Substitutions in an antibody Fv designed against a Mor domain protein

The target was a Mor transcription activator domain-containing protein. Its site was a mostly helical surface on which several tyrosines lay among acidic, basic and aliphatic side chains. All structures and outcomes described here were computational predictions, and none was confirmed by experiment.

Target sequence: MNAYELLILNRNILQVMDGVSLDVGDVKYIPVYQDYVRLSQEGHKKTYIMQYLSDEYNIAERTIYRIIDKFSTTVNI

Starting antibody Fv: VH: QVQLVQSGAELKKPGSSVKVSCKASGYIFTFIIMNWVKQAPGQGLEWIGRIAPSLDNTHYNQDFKDKATLTVDKSTNTAYMELSSLRSEDTAVYYCARREAPRFADWGQGTLVTVSS VL: DIQMTQSPSTLSASVGDRVTITCKASENIENSLSWYQQKPGKAPKLLIYGASNLQTGVPSRFSGSGSGTDFTLTISSLQPDDFATYYCGQFRRGRSTFGQGTKVEVK

Computed backbone of the complex, before any changes:
Amino acid sequence: MNAYELLILNRNILQVMDGVSLDVGDVKYIPVYQDYVRLSQEGHKKTYIMQYLSDEYNIAERTIYRIIDKFSTTVNI
Amino acid sequence: QVQLVQSGAELKKPGSSVKVSCKASGYIFTFIIMNWVKQAPGQGLEWIGRIAPSLDNTHYNQDFKDKATLTVDKSTNTAYMELSSLRSEDTAVYYCARREAPRFADWGQGTLVTVSS
Amino acid sequence: DIQMTQSPSTLSASVGDRVTITCKASENIENSLSWYQQKPGKAPKLLIYGASNLQTGVPSRFSGSGSGTDFTLTISSLQPDDFATYYCGQFRRGRSTFGQGTKVEVK
Repeated sequence: MNAYELLILNRNILQVMDGVSLDVGDVKYIPVYQDYVRLSQEGHKKTYIMQYLSDEYNIAERTIYRIIDKFSTTVNI
Repeated sequence: QVQLVQSGAELKKPGSSVKVSCKASGYIFTFIIMNWVKQAPGQGLEWIGRIAPSLDNTHYNQDFKDKATLTVDKSTNTAYMELSSLRSEDTAVYYCARREAPRFADWGQGTLVTVSS
Repeated sequence: DIQMTQSPSTLSASVGDRVTITCKASENIENSLSWYQQKPGKAPKLLIYGASNLQTGVPSRFSGSGSGTDFTLTISSLQPDDFATYYCGQFRRGRSTFGQGTKVEVK
């Protein structure tokens, strides 16, 4: 399979991702979002969670908010 | 179940280095926040640092910044800690531990590093 | 760094005793405290997280309480399996710190 065939096979998913500004490289942030969900379910304050994630992953808090907002967006396939 | 299996005991001379391994299974390796903890003989626990493989970044306890280097090999699901310029006070059991934010949920069995002076 | 101070350092107890161990943080850590058990030659084992939540598989005789700076681990009726060293630990500002440990030994 070449890169052209990979794009054609996945064109519908790639268009959905583009529509919500989700990049393939965003997979590296999956553990950030998983920690957010679990810390939220365990009742931690949002300010604590954002500071925790910023420290753990060395990502600015503003970027953490952006990642969480993006990953929380509903998509239709 | 998550399992962390560490390399065997090491006997080293002062001034040398050692690389301790921690092989992970039972979880997606790139999602593991791997931590390293030192326990000197008869002493408590001291956090060395952590590595986040998904973001390829590290954070160190300042006391270990010039002593320890944390790396990963994603192809073998293995985390490494290298200790440089070994001294007798580096004699300890070293643990790898998975952080399940913010707690250390899973621990390796420990690796004894002995530095004879 | 946030310093964690445990007391007592060593505690002699008998099976059936109620055991209480305290941990004091040098600043407010809210409820972000974990308790660990360690037996000789073994890795630490998580007992309590979030100050008061029992980790899966941990016997109900273990309980945790406290918030802010003062925390307590309680063993309601000590069992032979509970003779071990206990540590509190926290993570804030990118750093983990642990208490010095409390050794619970046979009286």

Binder residues carry the prefix H: or L: for the heavy or light chain, and target residues carry none. Numbering runs sequentially along each chain and follows no antibody scheme. Each candidate was made from, and compared with, the current lead, initially the starting design.

The first candidate, H:T30S/S54K/A101S, ranked far worse than the start. It could not be placed reliably on the target, so only the old contacts were informative. H:Ser54 had hydrogen bonded to the Lys28 backbone, and H:Ala101 in CDR-H3 had nestled against Asp35, Leu39 and Tyr52. A new positive charge beside Lys28 or a hydroxyl beside Leu39 may have been unfavorable.

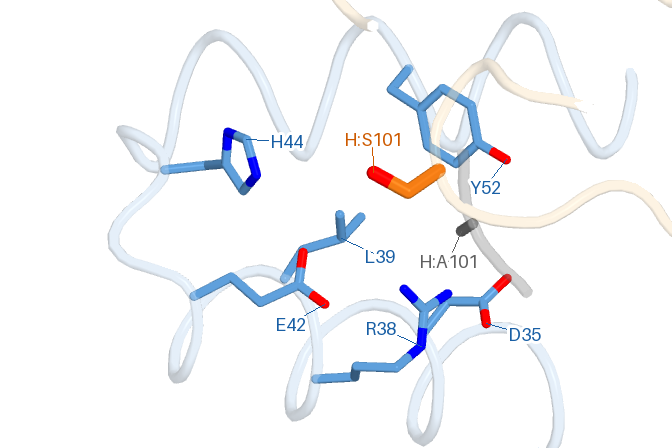
H:A101S near Asp35, Arg38, Leu39 and Tyr52, with the old side chain in gray, the new one in orange and target residues in blue. Here and below, any dashes link polar atoms that lie close in one sampled model; the discussion ignores those that don't recur across predictions.

With H:A52V, predicted affinity was higher, and this candidate became the current lead. The CDR-H2 alanine had only grazed Tyr57, whereas valine packed against it. The extra nonpolar contact apparently outweighed the loss of a hydrogen bond from H:Arg50 to the Asp55 backbone and of packing between H:Ser54 and Pro31.

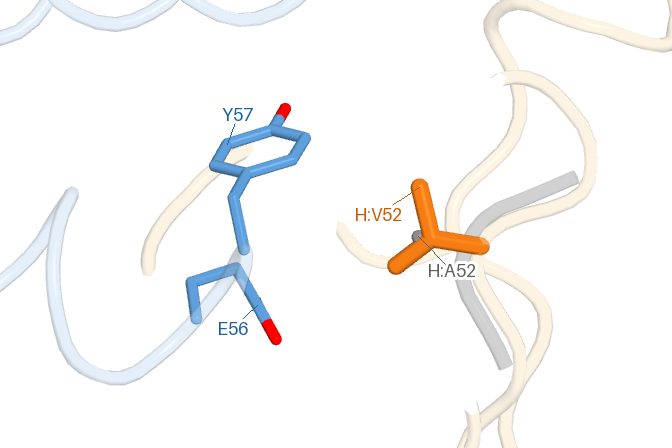
H:A52V beside Glu56 and Tyr57.

H:R99K left computed binding essentially unchanged and was not adopted. Arginine and lysine at this CDR-H3 position each formed a salt bridge with Glu56, suggesting that either positive group served.

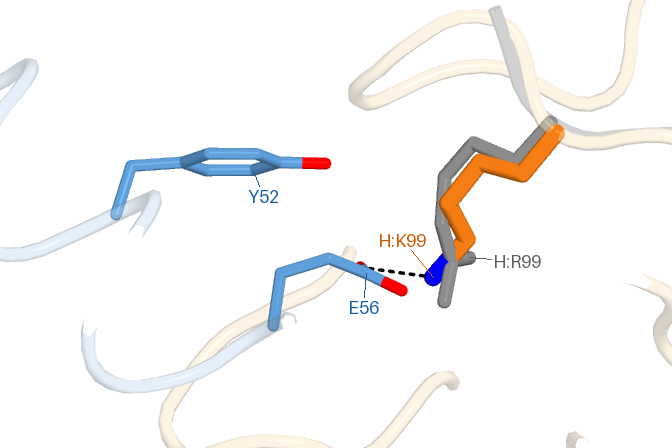
H:R99K with Tyr52 and Glu56.

Combining H:R99K with L:E30Y/F91S also ranked about level, and the current lead stood. Lysine kept the Glu56 salt bridge. L:Tyr30 in CDR-L1 packed against Tyr48, which the glutamate had hardly reached, while L:Ser91 in CDR-L3 gave up the phenylalanine's packing against Tyr52 and Glu56. The gain and loss may have cancelled.

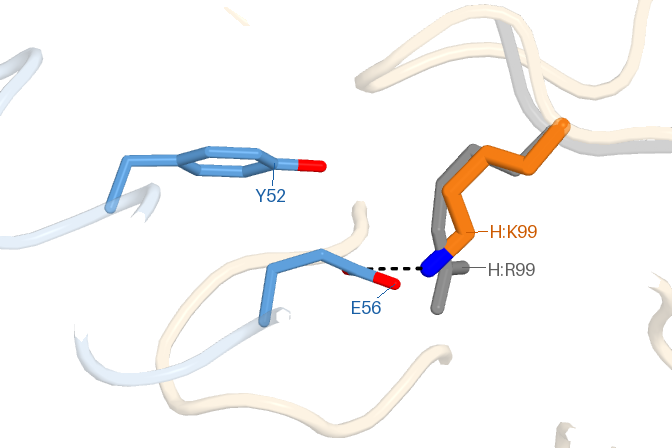
H:R99K beside Tyr52 and Glu56.

For H:I32M/R99K/P102M, predicted binding was stronger, and all three substitutions were carried forward. H:Pro102 had rested against Tyr52 alone, but the longer, flexible methionine reached Leu39 and Tyr48 as well. H:Lys99 added a hydrogen bond to Tyr52, and H:Met32 brushed Gln34 and Arg38. Elsewhere, H:Glu100 gained a salt bridge with Arg38 as H:Arg50 lost its own with Glu56. Since lysine alone had been neutral, fuller coverage of the hydrophobic patch by H:Met102 was a plausible explanation, although it was not isolated.

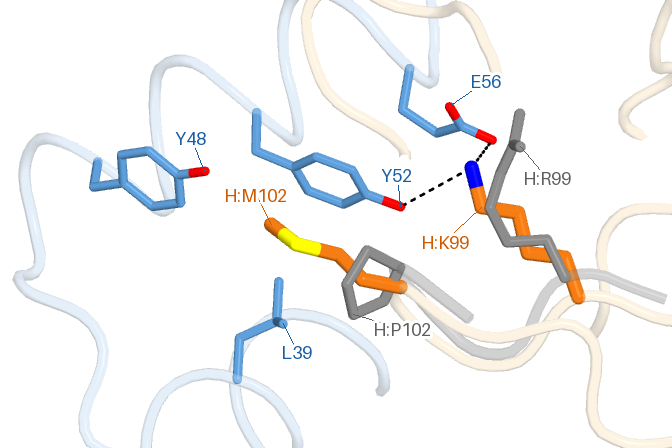
H:R99K/P102M with Leu39, Tyr48, Tyr52 and Glu56.

Computed binding went down sharply with H:I33T/V52M and L:F91I, and no dependable complex was predicted. In the current lead, H:Ile33 and H:Val52 both lay against Tyr57, with the isoleucine also covering Glu56. A smaller polar residue at one position and a longer one at the other may have spoiled this shared fit.

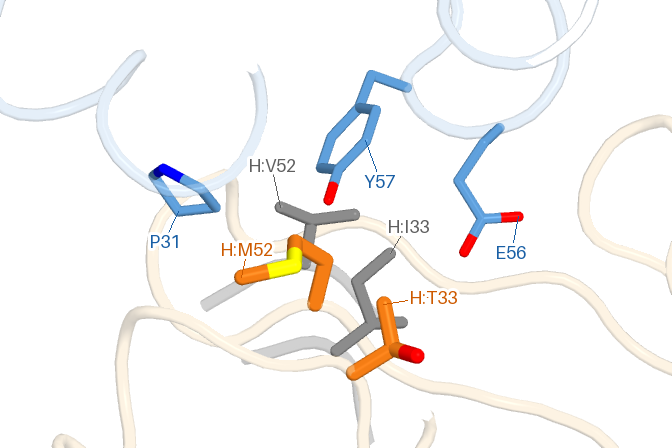
H:I33T/V52M with Pro31, Glu56 and Tyr57.

The candidate carrying H:T58I and L:N31R/S32G/R95S ranked better and became the current lead. In CDR-L1, a hydrogen bond from L:Asn31 to His44 gave way to one from L:Arg31 to the Glu42 backbone, while L:Gly32 lost the serine's hydrogen bond to Tyr48. The other two positions made no consistent target contact before or after. Arginine suits the exposed carbonyls at a helix end, but this exchange of contacts did not clearly explain the gain.

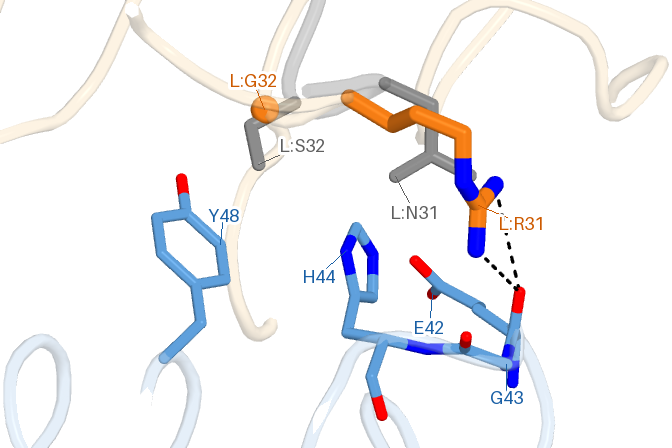
L:N31R/S32G with Glu42, Gly43, His44 and Tyr48.

Predicted affinity was much lower for H:F31Y/A101G/M102P with L:R31N. The restored proline no longer reached Leu39 or Tyr48, and glycine kept the backbone hydrogen bonds of H:Ala101 but not its packing against Arg38 and Leu39. L:Asn31 returned to His44, and H:Tyr31 added contact with Pro31. The thinning of nonpolar contact from CDR-H3 seemed the likeliest cause.

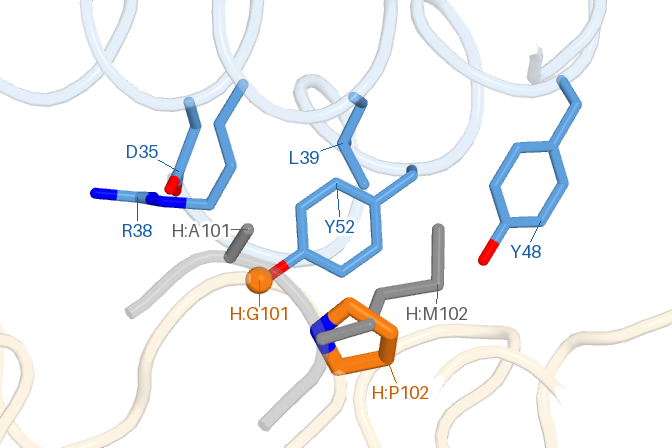
H:A101G/M102P with Arg38, Leu39, Tyr48 and Tyr52.

H:N57W with L:R31Y/G32Q gave weaker predicted binding. Tryptophan lay against Tyr57 and Asn58, and glutamine against Tyr48, but the hydrogen bonds from H:Asn57 and L:Arg31 to the target backbone disappeared, as did that between the L:Ile29 backbone and Tyr48. The added bulk apparently did not repay the polar contacts it displaced.

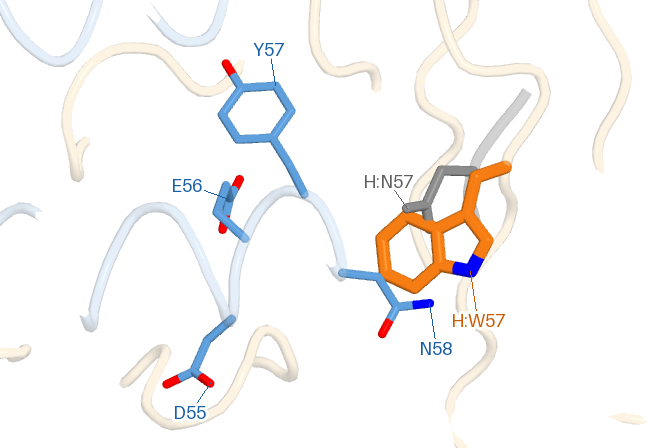
H:N57W with Glu56, Tyr57 and Asn58.

The combination of H:F31T/I33M/R50L and L:R31K ranked far worse, with no trustworthy binding geometry. It replaced the phenylalanine on Ile30, the isoleucine on Glu56 and Tyr57, and the arginines that hydrogen bonded to the Glu56 and Glu42 backbones. With so much disturbed, no single substitution could be blamed.

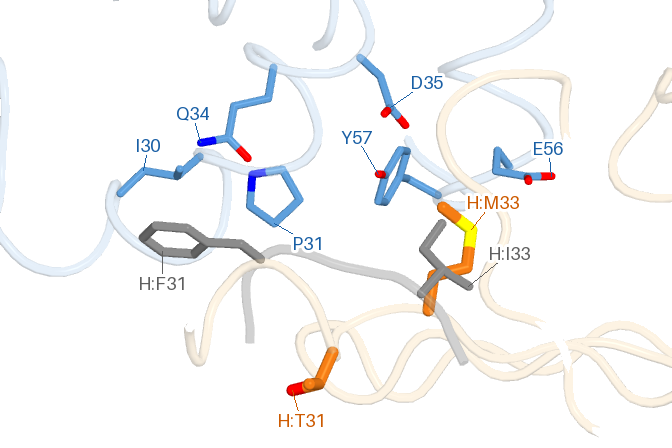
H:F31T/I33M with Ile30, Pro31, Glu56 and Tyr57.

With H:P53I and L:E30Y/F91S, computed binding went up, and the candidate became the current lead. L:Tyr30 packed against Tyr48, as the glutamate by then also had, L:Ser91 made only glancing contact, and H:Ile53, like the proline, made no steady contact. H:Arg50 regained its Glu56 salt bridge, H:Asn57 lost its hydrogen bond, and the backbone hydrogen bond to Tyr52 passed from H:Ala101 to H:Met102. The light-chain pair had brought no gain earlier, so either an adjustment of CDR-H2 or the changed background may have mattered.

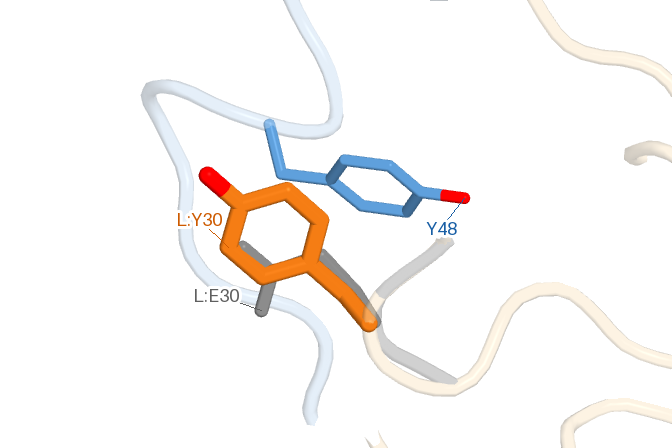
L:E30Y beside Tyr48.

Predicted affinity was lower after H:V52L with L:I29V/N53G. Leucine still lay against Tyr57, but L:Val29 lost the backbone hydrogen bond to Tyr48, and L:Gly53 lost a faint contact with Glu42. Either the light-chain losses or a poorer fit of the larger leucine could have been responsible.

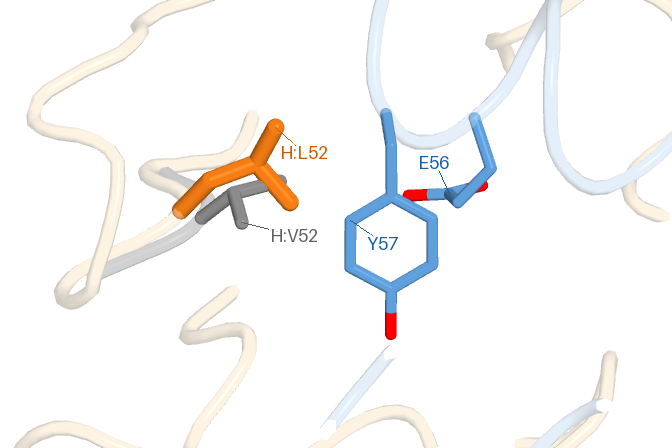
H:V52L beside Glu56 and Tyr57.

H:Y27T/F31V/A101H with L:R92M ranked worse. The smaller CDR-H1 residues gave up the hydrogen bond from H:Tyr27 to Gln34 and the packing of H:Phe31 against Ile30. H:His101 added a hydrogen bond to Asp35 but left Leu39, and neighboring H:Glu100 lost its salt bridge with Arg38. These losses presumably outweighed the new contacts, including that of L:Met92 with Tyr52.

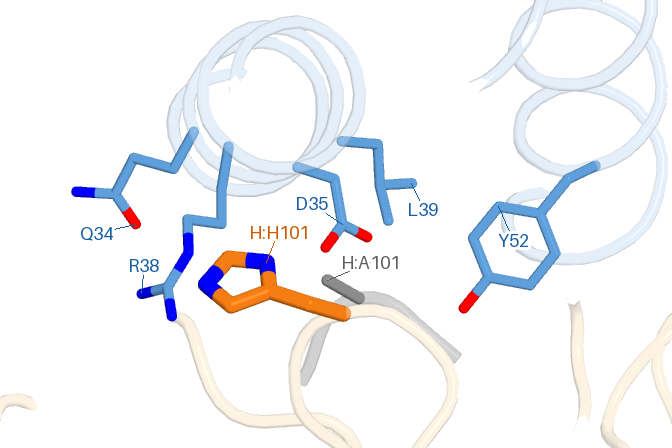
H:A101H with Asp35, Arg38 and Leu39.

For H:I33N/K99G/M102L, predicted binding was far weaker. Leucine reproduced the methionine's contacts, which pointed toward the other substitutions. Glycine removed the salt bridge between H:Lys99 and Glu56, and H:Asn33 offered Glu56 a hydrogen bond in place of the isoleucine's packing against Glu56 and Tyr57. That neutral bond was probably a poor replacement for both charge pairing and nonpolar cover.

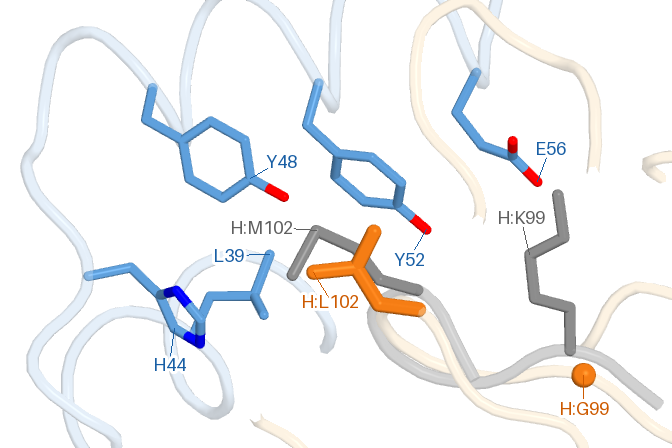
H:K99G/M102L with Leu39, Tyr48, Tyr52 and Glu56.

Computed binding went down with H:I33P/S54Y and L:N53L. Proline kept contact with Tyr57 but not Glu56, and H:Tyr54 lay against Val27 and Lys28 without the serine's hydrogen bond to the Lys28 backbone. H:Tyr27 also lost its bond to Gln34, perhaps because proline shifted CDR-H1. New packing of L:Leu53 against Glu42 did not appear to compensate.

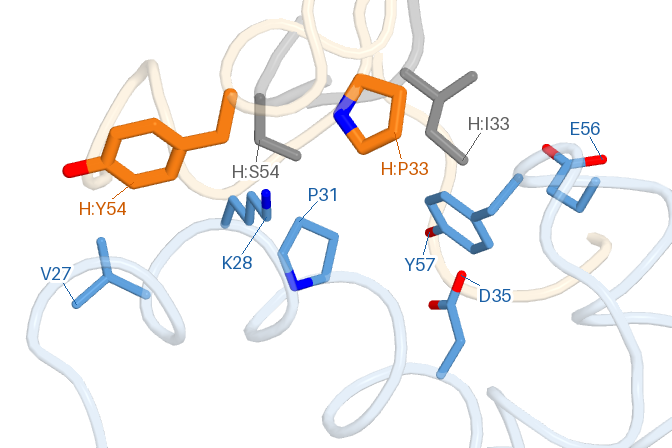
H:I33P/S54Y with Val27, Lys28, Glu56 and Tyr57.

L:R92V made no appreciable difference to predicted affinity and was not kept. The CDR-L3 arginine had packed against Tyr48, whereas valine merely skimmed Tyr48, Tyr52 and Asp55. The arginine's contact therefore seemed dispensable, possibly because H:Met102 and L:Tyr30 also covered Tyr48.

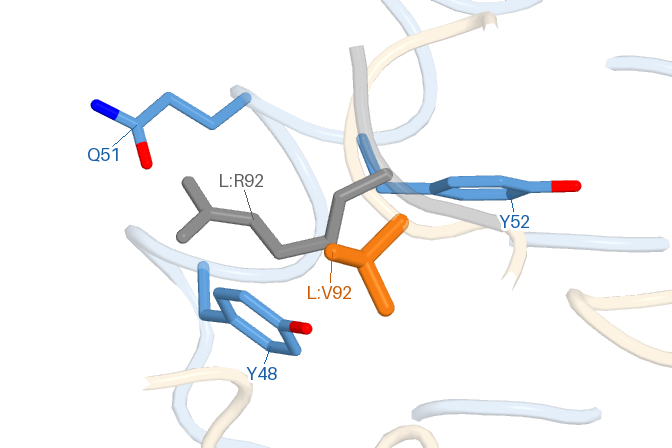
L:R92V with Tyr48, Gln51 and Tyr52.

The candidate with H:K99Q and L:Y30G/G94T ranked worse. Glutamine hydrogen bonded to Tyr52 but, being uncharged, could not keep the Glu56 salt bridge. L:Gly30 lost the tyrosine's packing against Tyr48, while L:Thr94 gained packing against Asp55. The missing charge and the missing ring may both have contributed.

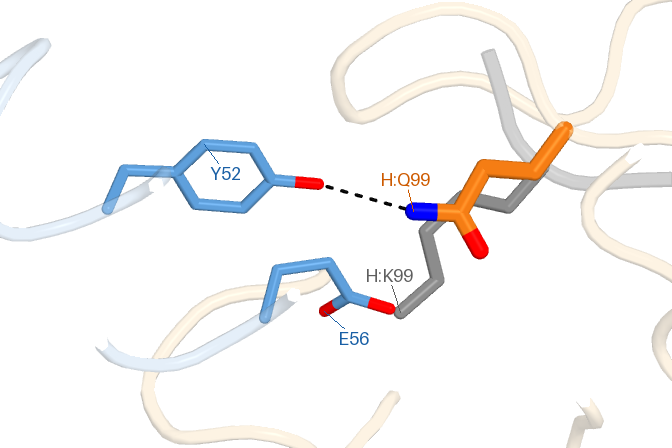
H:K99Q with Tyr52 and Glu56.

The best design overall was the eleventh candidate, which had accumulated H:I32M/A52V/P53I/T58I/R99K/P102M and L:E30Y/N31R/S32G/F91S/R95S. It ranked far better than the start, and its interface was predicted with confidence.

Final design: VH: QVQLVQSGAELKKPGSSVKVSCKASGYIFTFMIMNWVKQAPGQGLEWIGRIVISLDNIHYNQDFKDKATLTVDKSTNTAYMELSSLRSEDTAVYYCARKEAMRFADWGQGTLVTVSS VL: DIQMTQSPSTLSASVGDRVTITCKASENIYRGLSWYQQKPGKAPKLLIYGASNLQTGVPSRFSGSGSGTDFTLTISSLQPDDFATYYCGQSRRGSSTFGQGTKVEVK

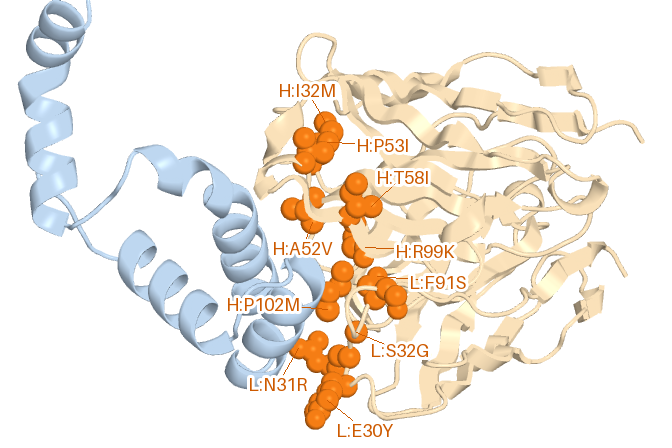
The final complex, with the target in pale blue, the binder in pale orange and side chains that differ from the start as orange spheres.

Taken together, the predictions favored a binder that covered the target's tyrosines with well-fitted nonpolar side chains and paired the charges beside them. Around Glu56 and Tyr57, this meant isoleucine at H:33, valine at H:52 and either lysine or arginine at H:99, supported by H:Arg50. Around Leu39, Tyr48 and Tyr52, it meant a small alanine at H:101 and a long hydrophobic residue such as methionine at H:102, flanked by salt bridges from H:Glu100 to Arg38 and from H:Arg103 to Glu42. At the edges, the favored design placed aromatic rings at H:31 and L:30 and made hydrogen bonds through H:Tyr27, H:Ser54, L:Arg31 and the L:Ile29 backbone.

The predictions disfavored candidates that removed the charge at H:99, replaced H:Phe31, H:Ile33 or H:Ala101, enlarged H:52 beyond valine, or traded hydrogen bonds to the target backbone for bulky rings. Only H:A52V was shown to raise predicted affinity on its own, so most of these preferences remained inferences from substitutions made in groups.